The most distinctive residue at this site is a proline that follows a leucine and a glycine in a surface loop. It belongs to the target, a fibronectin type-III domain-containing protein from Caldanaerobacter subterraneus subsp. tengcongensis.

Target sequence: MTVPDEPVGFWVESIPGNDHTLLLTWSETKGAKYYEIYLVSDSTYKFIASTDKLEYYVTNLSPNTKYTFALIAVNELGPSNFVTASSTTDRGGHHHHHH

The binder is a nanobody (VHH), starting from: QVQLQESGGGLVMTGGSLRLSCAVSGRTDSIYAMAWFRQAPGKEREFVSGMRWNVDYTYSADSVKDRFTISRDKTKNTVYLQMNSLKPEDTAVYYCAARLIPLPGRFTDPDEYDYWGQGTQVTVSS

A model of the two together, with the target as the first chain:
Amino acid sequence: MTVPDEPVGFWVESIPGNDHTLLLTWSETKGAKYYEIYLVSDSTYKFIASTDKLEYYVTNLSPNTKYTFALIAVNELGPSNFVTASSTTDRGGHHHHHH
Amino acid sequence: QVQLQESGGGLVMTGGSLRLSCAVSGRTDSIYAMAWFRQAPGKEREFVSGMRWNVDYTYSADSVKDRFTISRDKTKNTVYLQMNSLKPEDTAVYYCAARLIPLPGRFTDPDEYDYWGQGTQVTVSS
Repeated sequence: MTVPDEPVGFWVESIPGNDHTLLLTWSETKGAKYYEIYLVSDSTYKFIASTDKLEYYVTNLSPNTKYTFALIAVNELGPSNFVTASSTTDRGGHHHHHH
Repeated sequence: QVQLQESGGGLVMTGGSLRLSCAVSGRTDSIYAMAWFRQAPGKEREFVSGMRWNVDYTYSADSVKDRFTISRDKTKNTVYLQMNSLKPEDTAVYYCAARLIPLPGRFTDPDEYDYWGQGTQVTVSS
């Protein structure tokens, strides 16, 4: 038995019309019991969530801002290599309309 | 920086129980995993039991998984090792260790842990 394989297919997507949320998706990873998600900043890792699913919505983000996340697969022996992916939140529409 | 201090070791009869404590201070928001290791005279340091800091997930060596339980007090920065049904083979110095960054590597590998306590002696007599 070994630690899980490195996750593959890790993508971070902006959501049109939602300037405070990014969607993270990835592929099922051989050996994983669950996954952990981290926000990466200047060589620091802030824990965001754990899940046994293949997607996660990260909320409460700033608009028009680039975020980098790390994903690892975990089992009882330990974590996999982590992978990173980045995206930028939607610019956000602040519109003032009259009539 | 993380500081670790073990306590609760001592002399106990075969079949007895002890609870070890590890007081954790400093940058505890940076901890990835905590573990207990042990080292008997003339032996390599070996993994006993560990836990993820931010996730309710624990891991134990096969030799102790039915007898030892790692836990923490959510109201304190304290990690525990409950040791039941103790055997003379459990005699060792027990160390608490912390791993800060989710770097690749086995939970059972002592080289993957960044901070260590000074150890507490557990002696199990016949």

Numbering runs sequentially along each chain rather than by an antibody scheme. All structures and outcomes here are computed predictions, and real binding may differ. Each variant is built on and compared with the parent sequence, meaning the best design so far. At first that is the starting nanobody, which cannot be placed reliably on the target.

## Variant 1: F107V

Replacing F107 in CDR3 with valine is predicted to impair binding. An aromatic ring gives way to a small branched side chain, but neither design has a trustworthy placement, so contacts cannot explain the result.

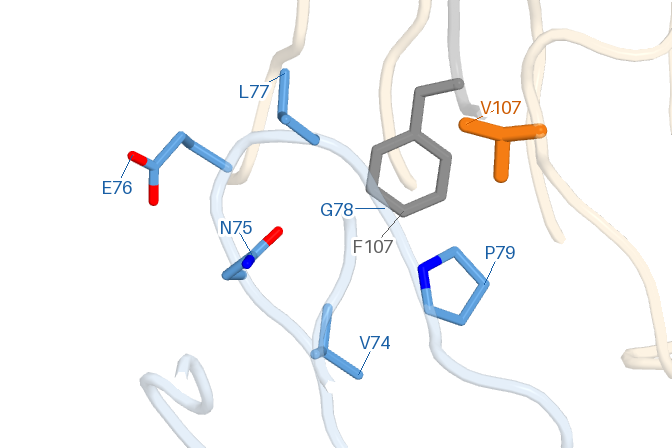
F107V near target residues V74 to P79, with the old side chain gray, the new one orange and the target's residues blue. In every panel, a dashed line is a polar contact in that particular model; the text follows the consensus of the predictions, so the two can differ.

## Variant 2: N54Y, I101P, F107D

Combining N54Y in CDR2 with I101P and F107D in CDR3 leaves predicted binding about the same. A binding arrangement does emerge: Y54 rests against target F47, P101 grazes target Y45, and D107 makes a backbone-to-backbone hydrogen bond with target L77. These contacts bring no clear gain, so the parent sequence stays.

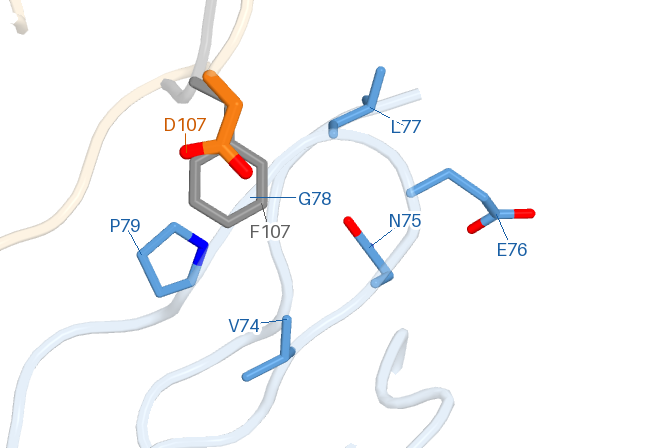
F107D beside target residues V74 to P79.

## Variant 3: G105S

With G105S in CDR3, predicted binding is weaker. Serine may restrict a loop that needs glycine's backbone freedom, though there is no reliable complex to check that against.

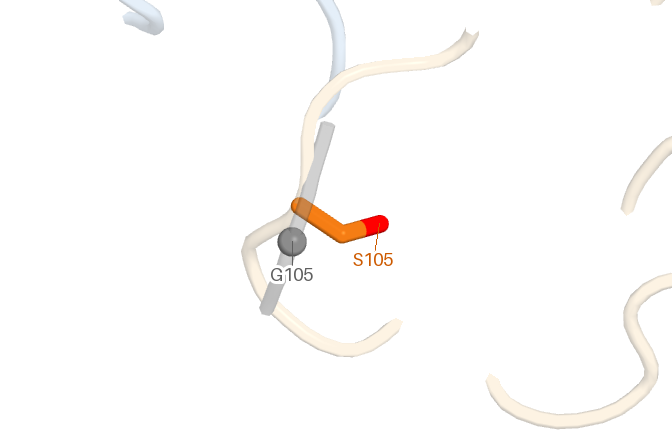
G105S, with no target residue close enough to be drawn.

## Variant 4: F107L

The CDR3 replacement F107L is inferior by the score, and the placement remains uncertain. Leucine and valine both keep the position hydrophobic and both fall short, hinting that the ring's size or flatness matters.

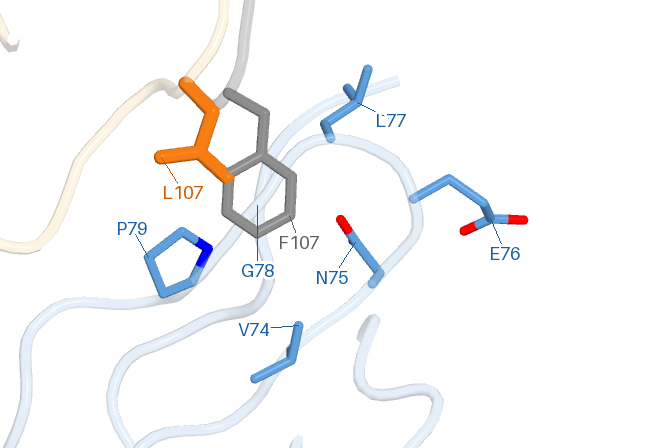
F107L alongside target residues V74 to P79.

## Variant 5: R52K, I101F, P104G

The variant carrying R52K in CDR2 with I101F and P104G in CDR3 is predicted to bind better. It has a defined interface, where K52 forms a salt bridge with target E36 and a hydrogen bond to target Y34. F101 settles against target Y38, Y45, A70, I72 and F82, a hydrophobic patch well suited to an aromatic ring. The G104 backbone hydrogen-bonds to target N81, perhaps helped by losing proline's rigidity.

Any of these replacements could contribute, and all are carried forward.

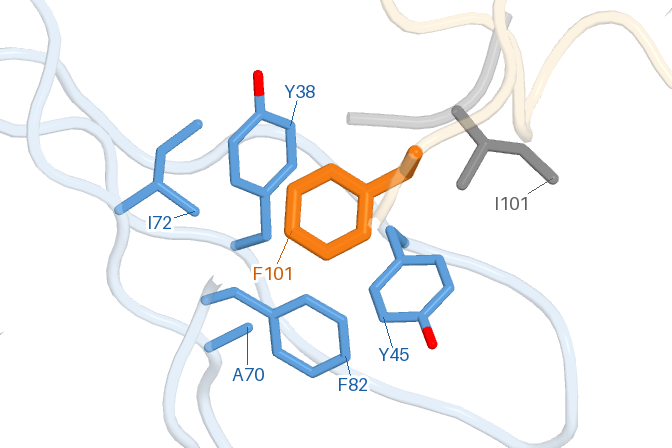
I101F among target Y38, Y45, A70, I72 and F82.

## Variant 6: N54S

N54S in CDR2 is predicted to improve binding. Serine lies against target F47, as asparagine does. Elsewhere, binder P102 gains contact with target P79 while binder Y32 loses target I72, so the smaller side chain may let the loops settle differently. S54 joins the parent sequence.

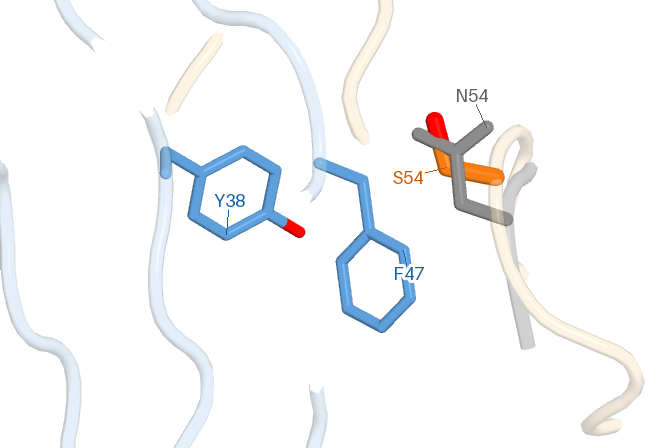
N54S near target Y38 and F47.

## Variant 7: G104H

Predicted binding is weaker with G104H in CDR3. Histidine leans on target N81, but glycine's backbone hydrogen bond to that residue is gone. Binder P102 also shifts from target P79 to F82, and binder L103 meets target P79. The new packing apparently fails to make up for the disturbed loop.

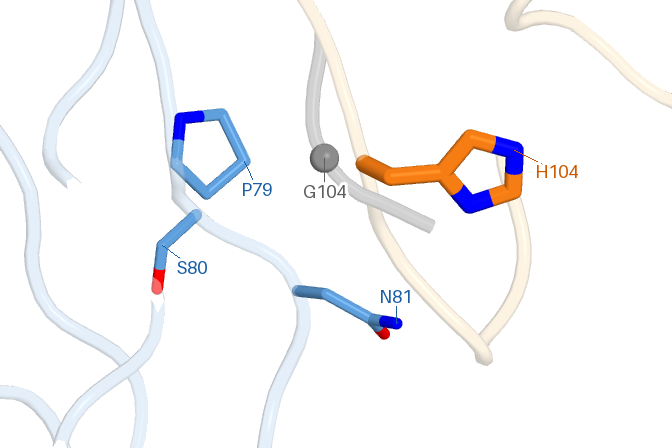
G104H next to target P79, S80 and N81.

## Variant 8: D29N

D29N in CDR1 leaves predicted binding essentially unchanged. Both side chains sit against target T44, suggesting that the negative charge matters little here. The parent sequence keeps D29.

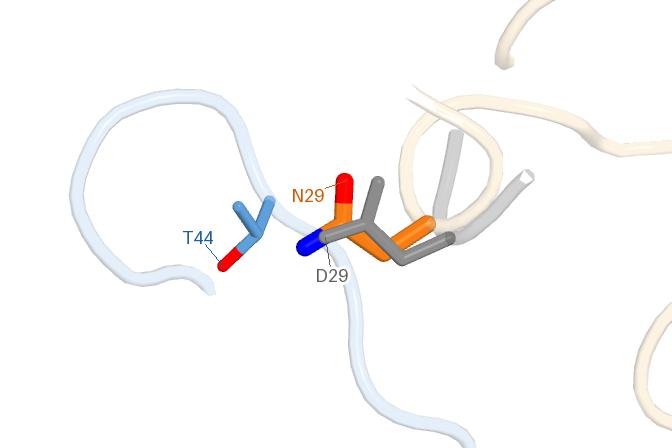
D29N beside target T44.

## Variant 9: G104L

The CDR3 variant G104L is predicted to bind far worse. The parent sequence has a backbone hydrogen bond from here to target N81, whereas the variant cannot be positioned reliably at all. Together with G104H, this suggests that the turn needs glycine's small size or flexibility.

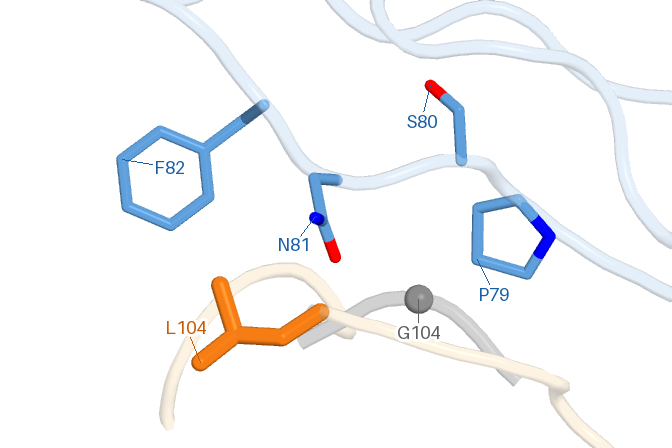
G104L near target P79, S80, N81 and F82.

## Variant 10: Y32N

Y32N in CDR1 is predicted to impair binding severely. Tyrosine hydrogen-bonds to target E36 and rests on target P79, and without it the complex becomes uncertain. Asparagine can form hydrogen bonds too, but probably lacks the reach and surface to do both jobs.

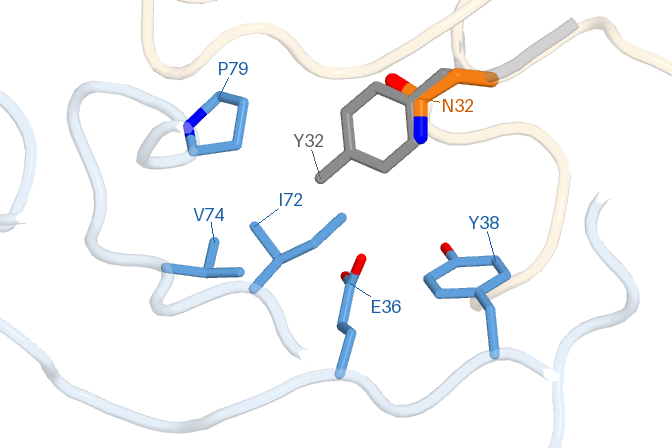
Y32N laid onto the earlier design's pose, near target E36, Y38, I72, V74 and P79.

## Variant 11: F107Y

With F107Y in CDR3, predicted binding is stronger. Tyrosine keeps phenylalanine's backbone hydrogen bond with target L77 and its packing along target L77, G78 and P79. The unchanged contacts do not explain the gain, although a hydroxyl might suit a partly exposed ring. Y107 is carried forward.

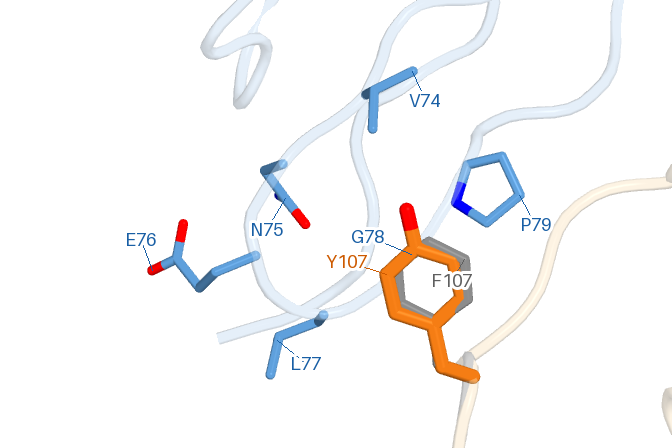
F107Y along target residues V74 to P79.

## Variant 12: R99S

R99S in CDR3 is far inferior by the score. Arginine lies against target P79, and the serine variant has no dependable placement. Proline is uncharged, so arginine may serve by offering a long packing surface or by supporting the shape of CDR3.

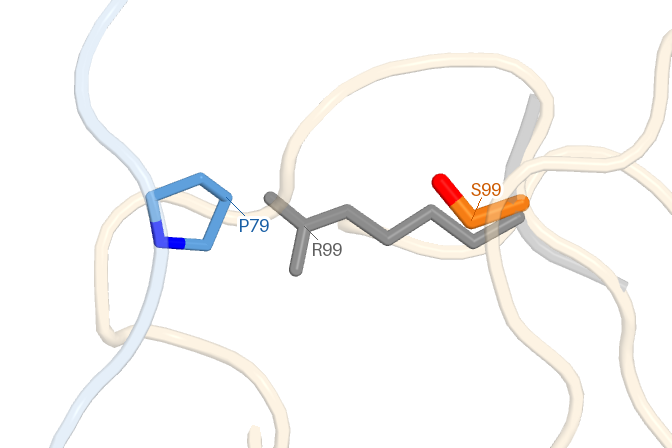
R99S superimposed on the earlier design's pose, beside target P79.

## Variant 13: P102S

The CDR3 replacement P102S is predicted to improve binding. Proline's packing against target I72 and P79 gives way to glancing contact with target N81 and F82, and binder F101 loses target A70. Reduced packing does not account for a gain, but releasing proline's backbone constraint may help the loop fit. S102 enters the parent sequence.

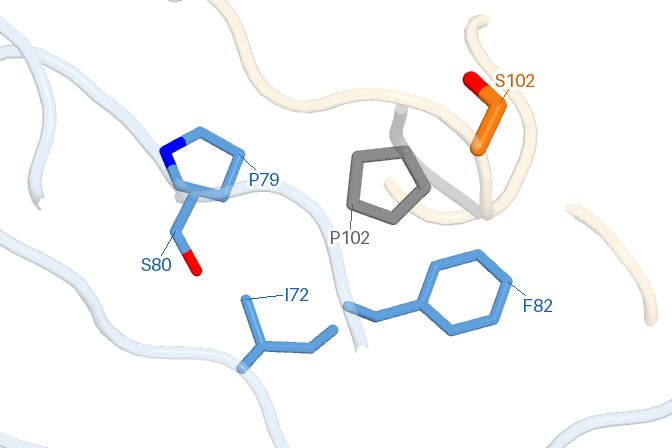
P102S near target I72, P79, S80 and F82.

## Variant 14: F101P

Predicted binding is much weaker with F101P in CDR3. Phenylalanine covers target Y38, Y45 and I72, whereas proline reaches target Y45 and F82. Binder Y32 picks up target Y38, evidently without compensating. Proline probably fills this hydrophobic patch poorly and may also distort the loop.

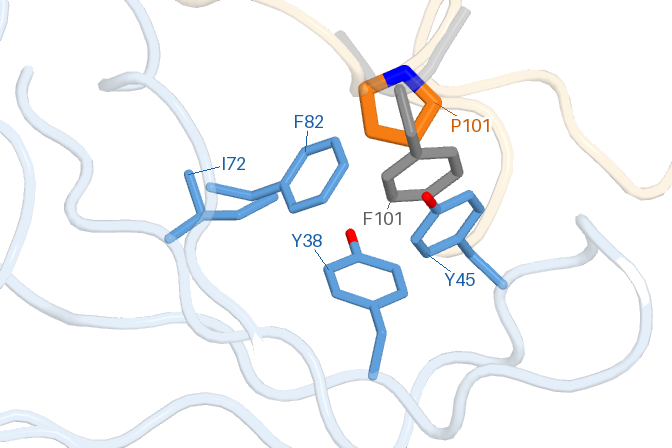
F101P among target Y38, Y45, I72 and F82.

## Variant 15: Y32N

Y32N in CDR1, now made alongside S102 and Y107, is again predicted to bind far worse. Tyrosine hydrogen-bonds to target E36 and presses against both it and target P79, while asparagine leaves no credible arrangement. The CDR3 changes do not seem to lessen the dependence on Y32.

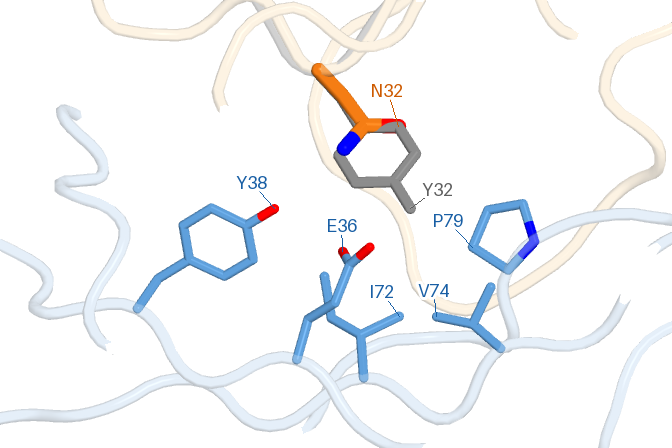
Y32N overlaid on the earlier design's pose, with target E36, Y38, I72, V74 and P79.

## Variant 16: R99T

R99T in CDR3 is predicted to impair binding greatly. It removes the arginine that contacts target P79, and the binder's position becomes uncertain. Threonine, like serine, is probably too short to stand in.

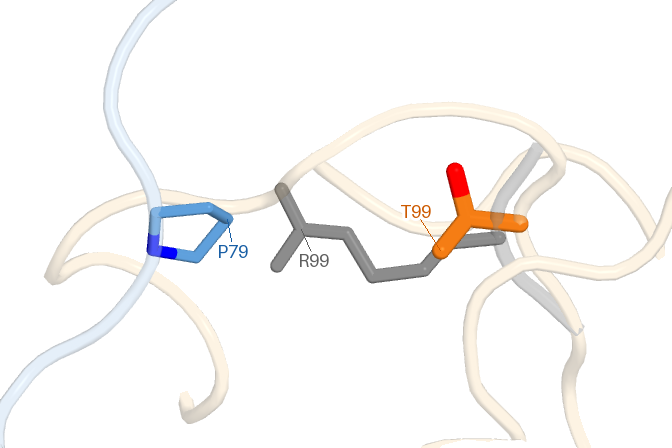
R99T laid onto the earlier design's pose, next to target P79.

## Variant 17: F101P, R106S, Y107D

Making F101P, R106S and Y107D together in CDR3 gives much weaker predicted binding, with no reliable complex. In the parent sequence, F101 covers the hydrophobic patch, R106 hydrogen-bonds to the backbone of target M1, and Y107 lies along target L77 to P79. F101P is very damaging alone, so the cost of the other replacements cannot be separated out.

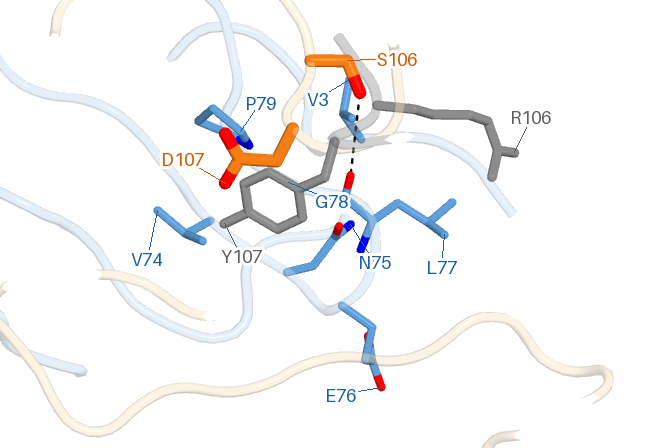
Y107D and R106S near target V3 and V74 to P79.

## Variant 18: V55P

The CDR2 variant V55P is predicted to bind worse. Both residues contact target F47, so the contacts offer no explanation. Proline may strain the loop, since it restricts backbone angles and removes an amide hydrogen.

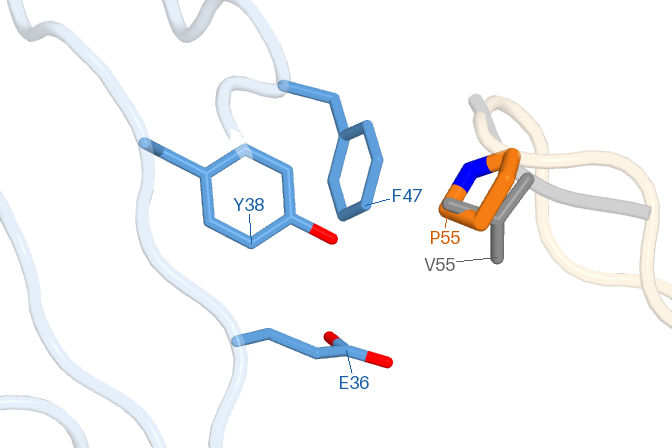
V55P near target E36, Y38 and F47.

## Variant 19: R27K, Y32L, S102G

Combining R27K and Y32L in CDR1 with S102G in CDR3 is far inferior by the score. K27 gives up arginine's faint contact with target D42 to T44, while G102 skims target N81 and F82 as serine does. L32 cannot hydrogen-bond to target E36 through its side chain and only brushes target Y38 and P79. Binder K52 also loses its bond to target Y34, and binder F101 loses target I72. Given the Y32N results, Y32L is the likeliest cause, but it is not tested alone.

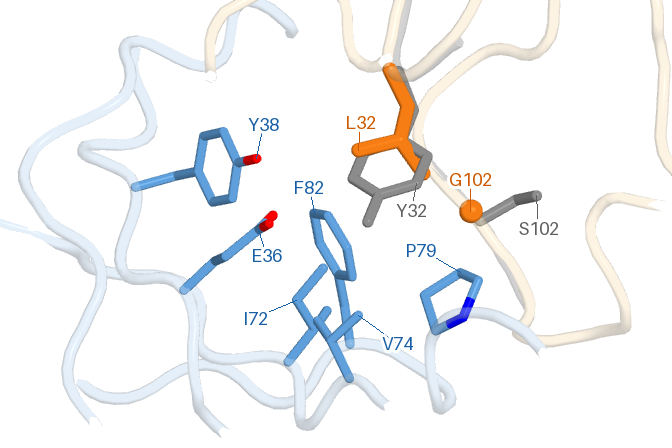
Y32L and S102G with target E36, Y38, I72, V74, P79 and F82.

## What the predictions favor

The best design is variant 13, carrying R52K, N54S, I101F, P102S, P104G and F107Y: QVQLQESGGGLVMTGGSLRLSCAVSGRTDSIYAMAWFRQAPGKEREFVSGMKWSVDYTYSADSVKDRFTISRDKTKNTVYLQMNSLKPEDTAVYYCAARLFSLGGRYTDPDEYDYWGQGTQVTVSS

It is predicted to bind far better than the starting nanobody, with moderate confidence in the modelled interface.

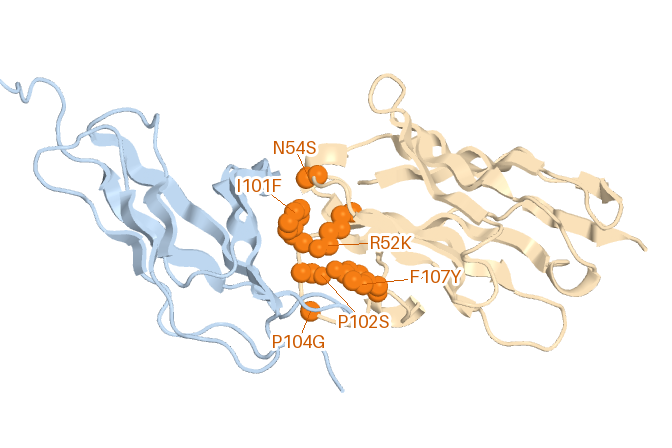
The whole final complex, with the target pale blue, the binder pale orange and the side chains that differ from the start as orange spheres.

The predictions favor aromatic rings at the core of the interface. Binder F101 covers target Y38, Y45 and I72, binder Y32 spans target E36 and P79, and binder Y107 follows target L77 to P79. They also favor the long arginine at binder position 99 against target P79. Binder K52 suits target E36 and Y34 chemically, although its contribution is never isolated.

Backbone fit appears to matter as well. Binder G104, G105 and Y107 use their backbones to hydrogen-bond with target N81, P79 and L77 respectively, and binder D29 does so with target Y45. Glycine is favored at binder positions 104 and 105, serine at 54 and 102, and valine at 55, while 29 tolerates losing its charge.

On the binder, the predictions argue against bulky residues at 104, proline at 55, 101 or 102, aliphatic replacements at 107, and short side chains at 32 or 99.